The target, a GGDEF domain-containing protein from Gemmatimonadota: MIGSDDAGASGLARSHPALTDAQTGLANRLHFDLVYNYLFEAGDRGLPFTVMLLSAGGSESSDPEDIRRVGQEIDRISRSADLVSHMGGGRYVVLLIGSNAQGGRIAADRIESALAGLASGPVCFGIVAYSRDFQDAQALMRAADTALLTAEAAGGGIEFG

The starting design, an 87-residue minibinder: MRRRKRMSPEEREEFIRIGKEFKRAFAEILEKAPPEEASERLFRLMSRYMERLEPFLKYIPPALALKALMEAVGDPEVQEVIRELQR

Predicted starting complex, target first:
């Protein structure tokens, strides 16, 4: 991020460039993976958490400015404890730390409402709460990914994994 | 109805010191570790520093402490003591 380190960059994450998605200013893949794997390894003995994957609008309209605005709006309305990440191509992941699946529903409803004037197409969510039944961290992420794909195939809305 | 606890000046300095230690170690791993080892080393560093933050959990919830540790990587004085403990 050139030229913003000493300016009053309010609203932007002050994360190290290695942890920051340059397109949106949100957490990048490395940042997400570190936090997610920490939470998953702690499992039932750690904090409850829910993974929410989402896409907003059609992938064909991958306007970089729309991706930035959507990502920043998700971040603006998220709780300070949650981690909002951009994975590329207008796919976002919100790590709802301290939340269960119902908390995920509530967060998704808020995000859907906030994006109604920004998204160029339907907003799709795949939501999975942590459970000890997941064999490993990849299994939970695959369940979230599958739920998101189902919501996209349905033309929008919220799917739980 | 208890009021929120405040850190003493000594605790505040220790919080900053822990955060700066984490930032330096994090940056060193990013710069020097072989790529195939970096993620595991960063993960273990994070786990160790979450343990180092345990005395401070009386001032912030664990979820905020986890996020605060990651924010410490960007420092400016451990992001002004995580924005004055997230008022």
């Amino acid at each position: 991020m050139i030229g913003s380190d000493d300016a009053g960059a309010s609203g932007l994450a002050r994360s190290h460039p290695a942890l920051t998605d340059a397109q949106t200013g949100l957490a990048n893949r490395l940042h997400f993976d570190l936090v997610y794997n920490y939470l998953f390894e702690a499992g039932d003995r750690g904090l409850p958490f829910t993974v929410m994957l989402l896409s907003a609008g059609g992938s064909e309209s991958s306007d970089p400015e729309d991706i930035r605005r959507v990502g920043q709006e998700i971040d603006r309305i998220s709780r300070s404890a949650d981690l909002v990440s951009h994975m590329g191509g207008g796919r976002y992941v919100v790590l709802l730390i301290g939340s269960n699946a119902q908390g995920g529903r509530i967060a998704a409803d808020r995000i859907e409402s906030a994006l109604a004037g920004l998204a160029s197409g339907p907003v799709c969510f795949g939501i999975v709460a942590y459970s000890r039944d997941f064999q490993d961290a990849q299994a939970l992420m695959r369940a979230a990914d599958t739920a998101l794909l189902t919501a996209e195939a349905a033309g929008g809305g919220i799917e739980f994994g | 109805m208890r009021r929120r606890k405040r850190m003493s000046p000594e605790e505040r300095e220790e919080f900053i010191r822990i955060g700066k230690e984490f930032k330096r170690a994090f940056a060193e791993i990013l710069e020097k570790a072989p790529p195939e080892e970096a993620s595991e080393r960063l993960f273990r560093l994070m786990s160790r520093y979450m343990e180092r933050l345990e005395p401070f959990l009386k001032y912030i919830p664990p979820a905020l402490a986890l996020k605060a540790l990651m924010e410490a990587v960007g420092d400016p004085e451990v992001q002004e003591v995580i924005r004055e403990l997230q008022r």

The site centred on a target helix that presented Leu30, His31, Leu34, Val35, Tyr38 and Leu39, bordered by the polar Asp33, Asn37 and Glu41. A target loop carrying Arg14, His16 and Leu19 extended this surface, as did a patch formed by Leu47, Ser80, Ala81 and Ile97. The binder covered the site mainly with helices 2 and 3, assisted by Phe26 from helix 1. All structures described here were modelled, and every effect on binding is a computed estimate that has not been tested experimentally.

Each mutant was made from the parent, meaning the best design up to that point. For binding to the target, p.Phe43Tyr/p.Val73Gln was predicted to be strongly detrimental. In binder helix 2, Phe43 had lain against target Asn37, Tyr38 and Glu41, whereas tyrosine kept only Asn37. In helix 3, Gln73 still met target His16 and Leu19, but placed a polar amide where valine had been. Either gain in polarity could have been costly, and their effects were not separated.

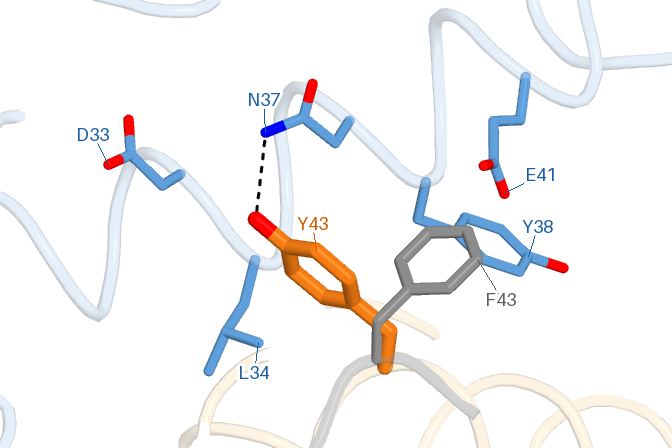
The p.Phe43Tyr mutation, with the old side chain in gray, the new one in orange, and target residues including Asn37, Tyr38 and Glu41 in blue. Each close-up shows one of several predicted models, with close polar atoms joined by dashes; only those that persist from model to model count as bonds in the text.

Swapped into the parent, p.Leu66Phe impaired predicted binding. Leu66, in binder helix 3, had nestled among target Val35, Tyr38 and Leu39. The ring reached target Leu47 but gave up Val35, which binder Met46 picked up. This suggested that a flat, bulky side chain fitted the hollow less well than a branched aliphatic one.

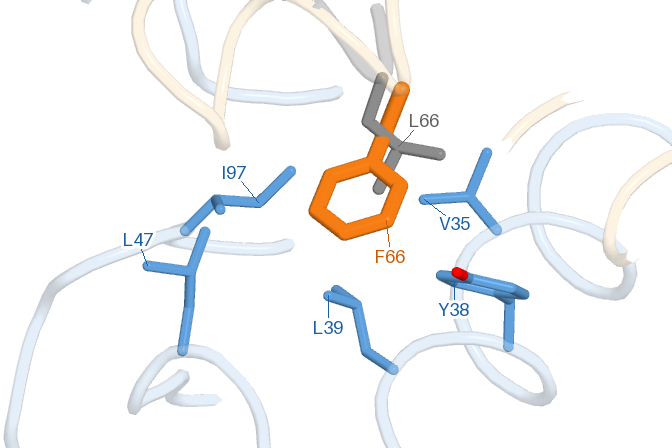
The p.Leu66Phe mutation among target Val35, Tyr38, Leu39 and Leu47.

Here p.Leu42Met kept modelled binding about steady, and the parent was retained. Methionine in binder helix 2 touched target Leu30 and Leu34 just as leucine had, so one nonpolar chain apparently stood in for the other. Elsewhere, binder Leu30 reached target Ala18, while binder Lys67 stopped resting on target Ser80.

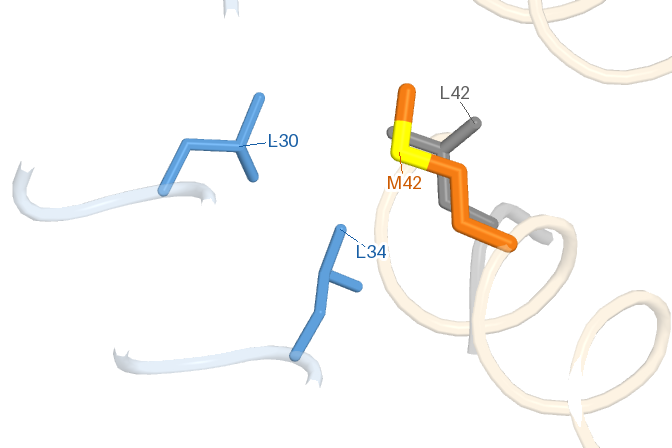
The p.Leu42Met mutation beside target Leu30 and Leu34.

The p.Phe26Met/p.Phe43Tyr/p.Leu66Phe mutant's engagement with the target was predicted to fade sharply. Binder Phe26 had spanned target Leu19 and Leu34, but methionine only grazed Leu34. Binder Tyr43 and Phe66 kept their predecessors' partners. Losing the ring between the target's loop and helix plausibly hurt, although p.Leu66Phe had already been unfavorable alone.

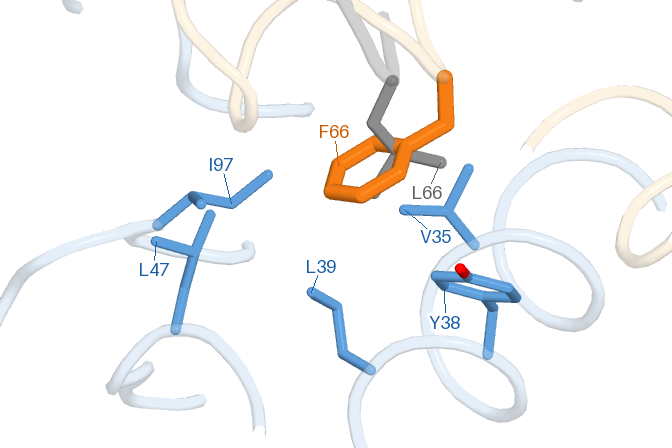
The p.Leu66Phe mutation of the triple mutant, with target Val35, Tyr38 and Leu39.

The modelled interaction between the target and the p.Ser39Gly/p.Gly74Lys mutant suffered badly. Position 39 in binder helix 2 only brushed target Leu34, before and after. Lys74 in helix 3 gained a hydrogen bond to the backbone of target Ala13 and lay along Ala13 and Arg14, but binder Met70 lost target Leu34. That loss, or glycine's tendency to loosen a helix, may have outweighed the new loop contacts.

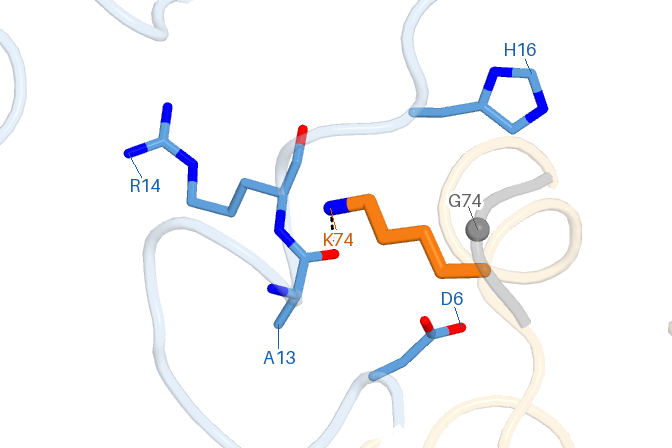
The p.Gly74Lys mutation near target Ala13, Arg14 and His16.

The binder bearing p.Phe26Val/p.Met70Val was expected to engage the target far less tightly than the parent. Binder Phe26 and Met70, from helices 1 and 3, had converged on target Leu19 and Leu34, with Met70 also touching target His31. The mutant could not be placed reliably on the target, leaving its contacts unknown. The valines may simply have been too short to fill this shared space.

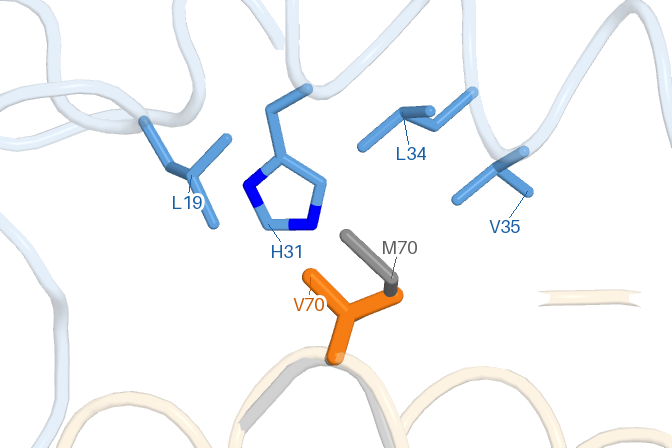
The p.Met70Val mutation with target Leu19, His31, Leu34 and Val35.

For computed binding, p.Phe26Tyr/p.Arg83Asp was strongly detrimental. In the binder's C-terminal loop, Asp83 replaced a like-charge encounter with target Arg14 by a salt bridge, and binder Glu71 and Gln79 also gained polar bonds to that arginine. Binder Tyr26 still met target Leu19 and Leu34. These contacts did not explain the result, though burying a hydroxyl between leucines was one possible cost.

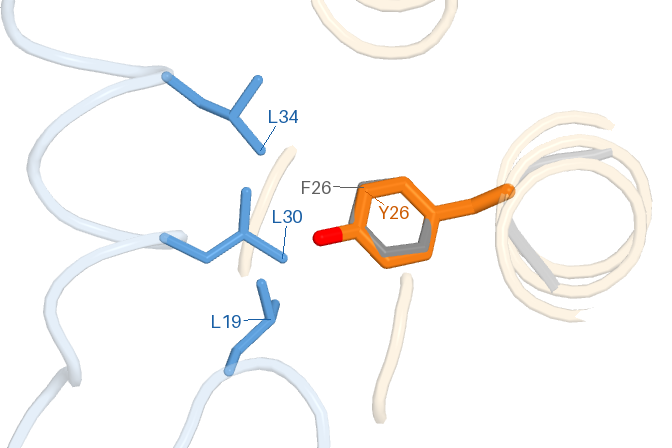
The p.Phe26Tyr mutation beside target Leu19, Leu30 and Leu34.

Introduced into the parent, p.Phe26Arg/p.Phe43Tyr severely impaired predicted binding. No trustworthy arrangement of the complex emerged. Arginine brought a charge to the binder position that had faced target Leu19 and Leu34, probably a poor match. Every mutant containing p.Phe43Tyr had fared badly, but always alongside other mutations, so its own share remained uncertain.

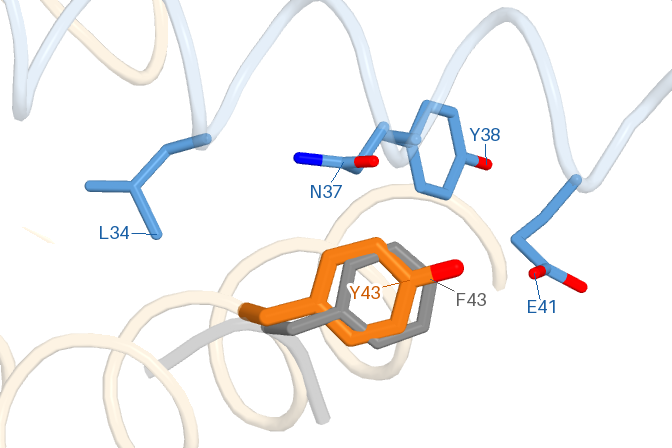
The p.Phe43Tyr mutation with target Leu34, Asn37, Tyr38 and Glu41.

Here p.Ala27Leu/p.Pro62Glu raised predicted binding, and this mutant replaced the starting design as the parent. Ala27 in binder helix 1 had made no lasting contact, whereas leucine reached target His16. Glu62, early in helix 3, touched target Leu47 as proline had. The added coverage of the histidine offered the more visible explanation, but neither mutation was tested alone.

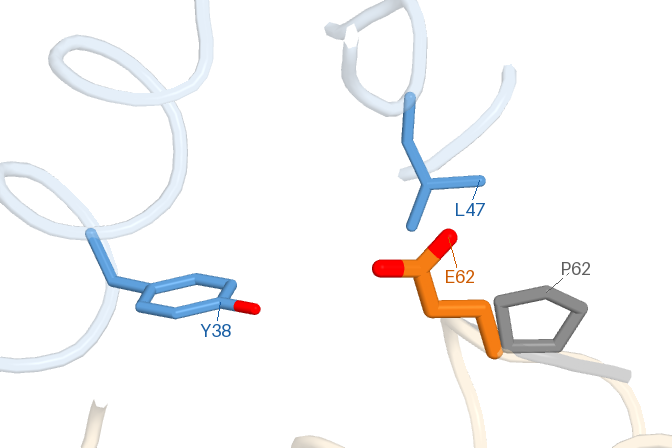
The p.Pro62Glu mutation near target Tyr38 and Leu47.

The p.Ser39Phe mutant's engagement with the target was predicted to intensify. Where serine in binder helix 2 had scarcely reached target Leu34, phenylalanine spread across target Leu30, Asp33, Leu34 and Asn37. The ring probably buried a stretch of the target helix that the small polar residue had left open. This mutation was carried forward.

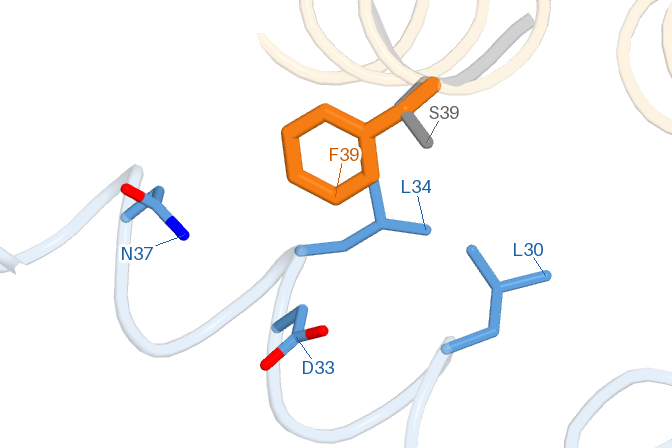
The p.Ser39Phe mutation beside target Leu30, Asp33, Leu34 and Asn37.

The computed interaction between the target and the p.Met50Thr/p.Val73Ile/p.Arg87Ala mutant suffered. Thr50 in binder helix 2 still touched target Tyr38, Ile73 still met target His16 and Leu19, and the binder's terminal residue had no stable partner in either form. Binder Arg83 again came close to the like charge of target Arg14. That repulsion or a subtler change in fit might have mattered, but the contacts gave no clear cause.

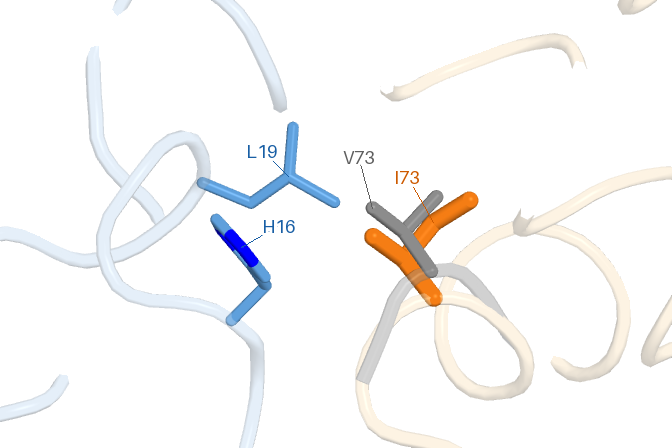
The p.Val73Ile mutation beside target His16 and Leu19.

The binder bearing p.Ser47Lys/p.Leu66Ile/p.Met70Phe was predicted to engage the target more tightly than the parent, and became the new parent. In binder helix 2, Ser47 had only skimmed target Tyr38, while lysine lay along that ring and formed a salt bridge with target Glu41. Binder Phe70 kept target Leu19, His31 and Leu34 and added Val35, which binder Met46 also reached. Binder Ile66 held target Val35 and Tyr38 but released Leu39, and binder Phe39 lost target Asn37. Charge pairing and fuller nonpolar packing were both plausible contributors.

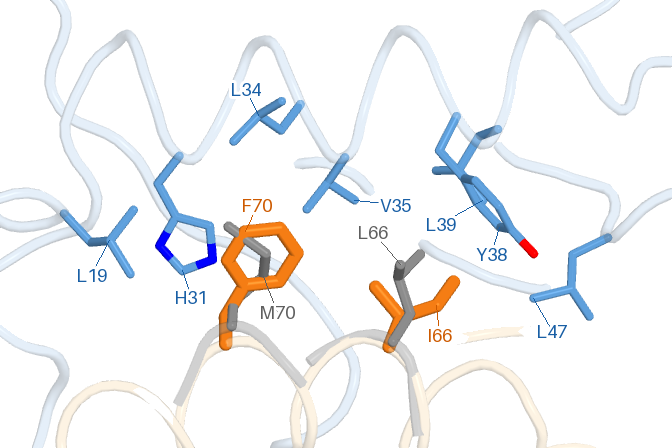
The p.Leu66Ile/p.Met70Phe mutations among target Leu19, His31, Leu34, Val35 and Tyr38.

For predicted binding, p.Leu27Ala/p.Phe39Ala/p.Ile66Thr was highly detrimental. Binder Ala27 no longer reached target His16, Ala39 hardly met target Leu30 and Leu34, and Thr66 kept target Tyr38 but lost Val35. Binder Phe26, Met46 and Val73 also lost nonpolar partners. New contacts, including a hydrogen bond from binder Glu62 to target Tyr38, apparently could not offset the removal of so much hydrophobic bulk.

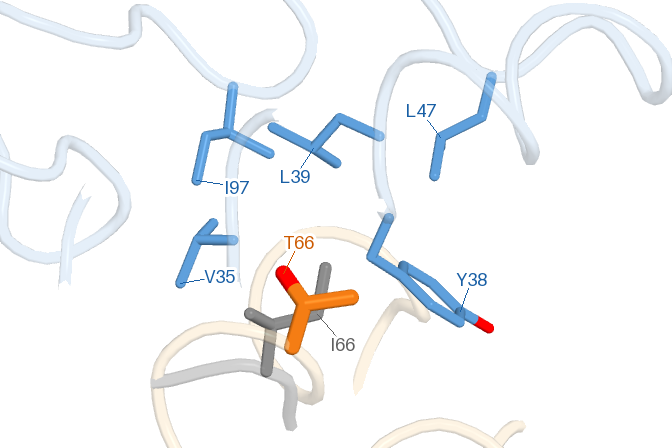
The p.Ile66Thr mutation with target Val35, Tyr38 and Leu39.

Placed in the parent, p.Met50Trp impaired modelled binding. Tryptophan kept methionine's contact with target Tyr38 and added a hydrogen bond to it. A few contacts appeared elsewhere, but binder Met46 lost target Val35. The large indole may have disturbed neighbouring packing by more than the hydrogen bond repaid.

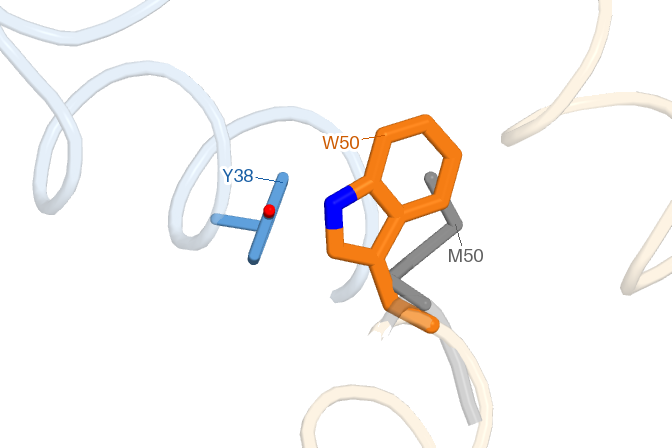
The p.Met50Trp mutation beside target Tyr38.

Here p.Leu42Ala/p.Tyr49Phe/p.Phe70Leu kept predicted binding roughly steady, and the parent stayed. Binder Ala42 lost target Leu30 and only grazed Leu34, while position 49 in helix 2 remained without a stable target contact. Binder Leu70 retained target Leu19, His31 and Leu34 but not Val35. Binder Leu30 and Phe39 gained target Leu30 and Asn37, respectively, which may have compensated.

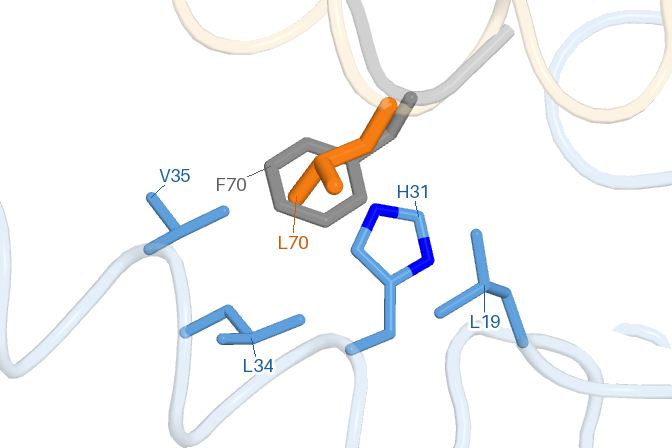
The p.Phe70Leu mutation among target Leu19, His31, Leu34 and Val35.

The best design overall carried p.Ala27Leu/p.Ser39Phe/p.Ser47Lys/p.Pro62Glu/p.Leu66Ile/p.Met70Phe. It was predicted to bind far better than the starting design, and its interface was modelled with confidence.

Its sequence: MRRRKRMSPEEREEFIRIGKEFKRAFLEILEKAPPEEAFERLFRLMKRYMERLEPFLKYIPEALAIKALFEAVGDPEVQEVIRELQR

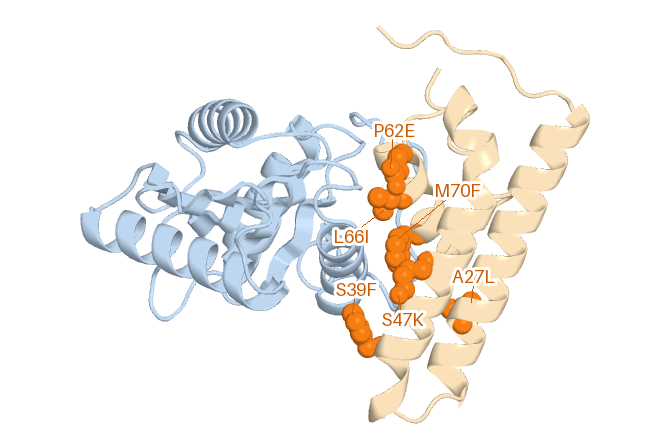
The whole final complex, with the target in pale blue, the binder in pale orange, and side chains that differ from the start as orange spheres.

The predictions favored broad nonpolar coverage of target Leu19, Leu34, Val35 and Tyr38, carried by binder positions 26, 39, 43, 46, 66 and 70. Phenylalanine at 39 had the cleanest support, as the only gain from a single mutation. Phenylalanine was also the safest choice at 26 and 43, although its replacements came only in combinations, and Met46 was never varied. Position 66 suited leucine or isoleucine, and position 70 a sizeable hydrophobic residue such as phenylalanine or leucine. Binder position 42 was tolerant, while Met50 and Val73 were best left alone. At the rim, the favored designs set binder Leu27 against target His16 and binder Lys47 against target Tyr38 and Glu41, each acquired alongside other mutations.

The predictions disfavored extra aromatic bulk at binder positions 50 and 66, and combinations that put small, polar or charged side chains into the nonpolar centre. New hydrogen bonds and salt bridges around target Ala13 and Arg14 did not rescue the mutants that made them, so polar contacts looked most useful where the hydrophobic packing on the target helix stayed intact.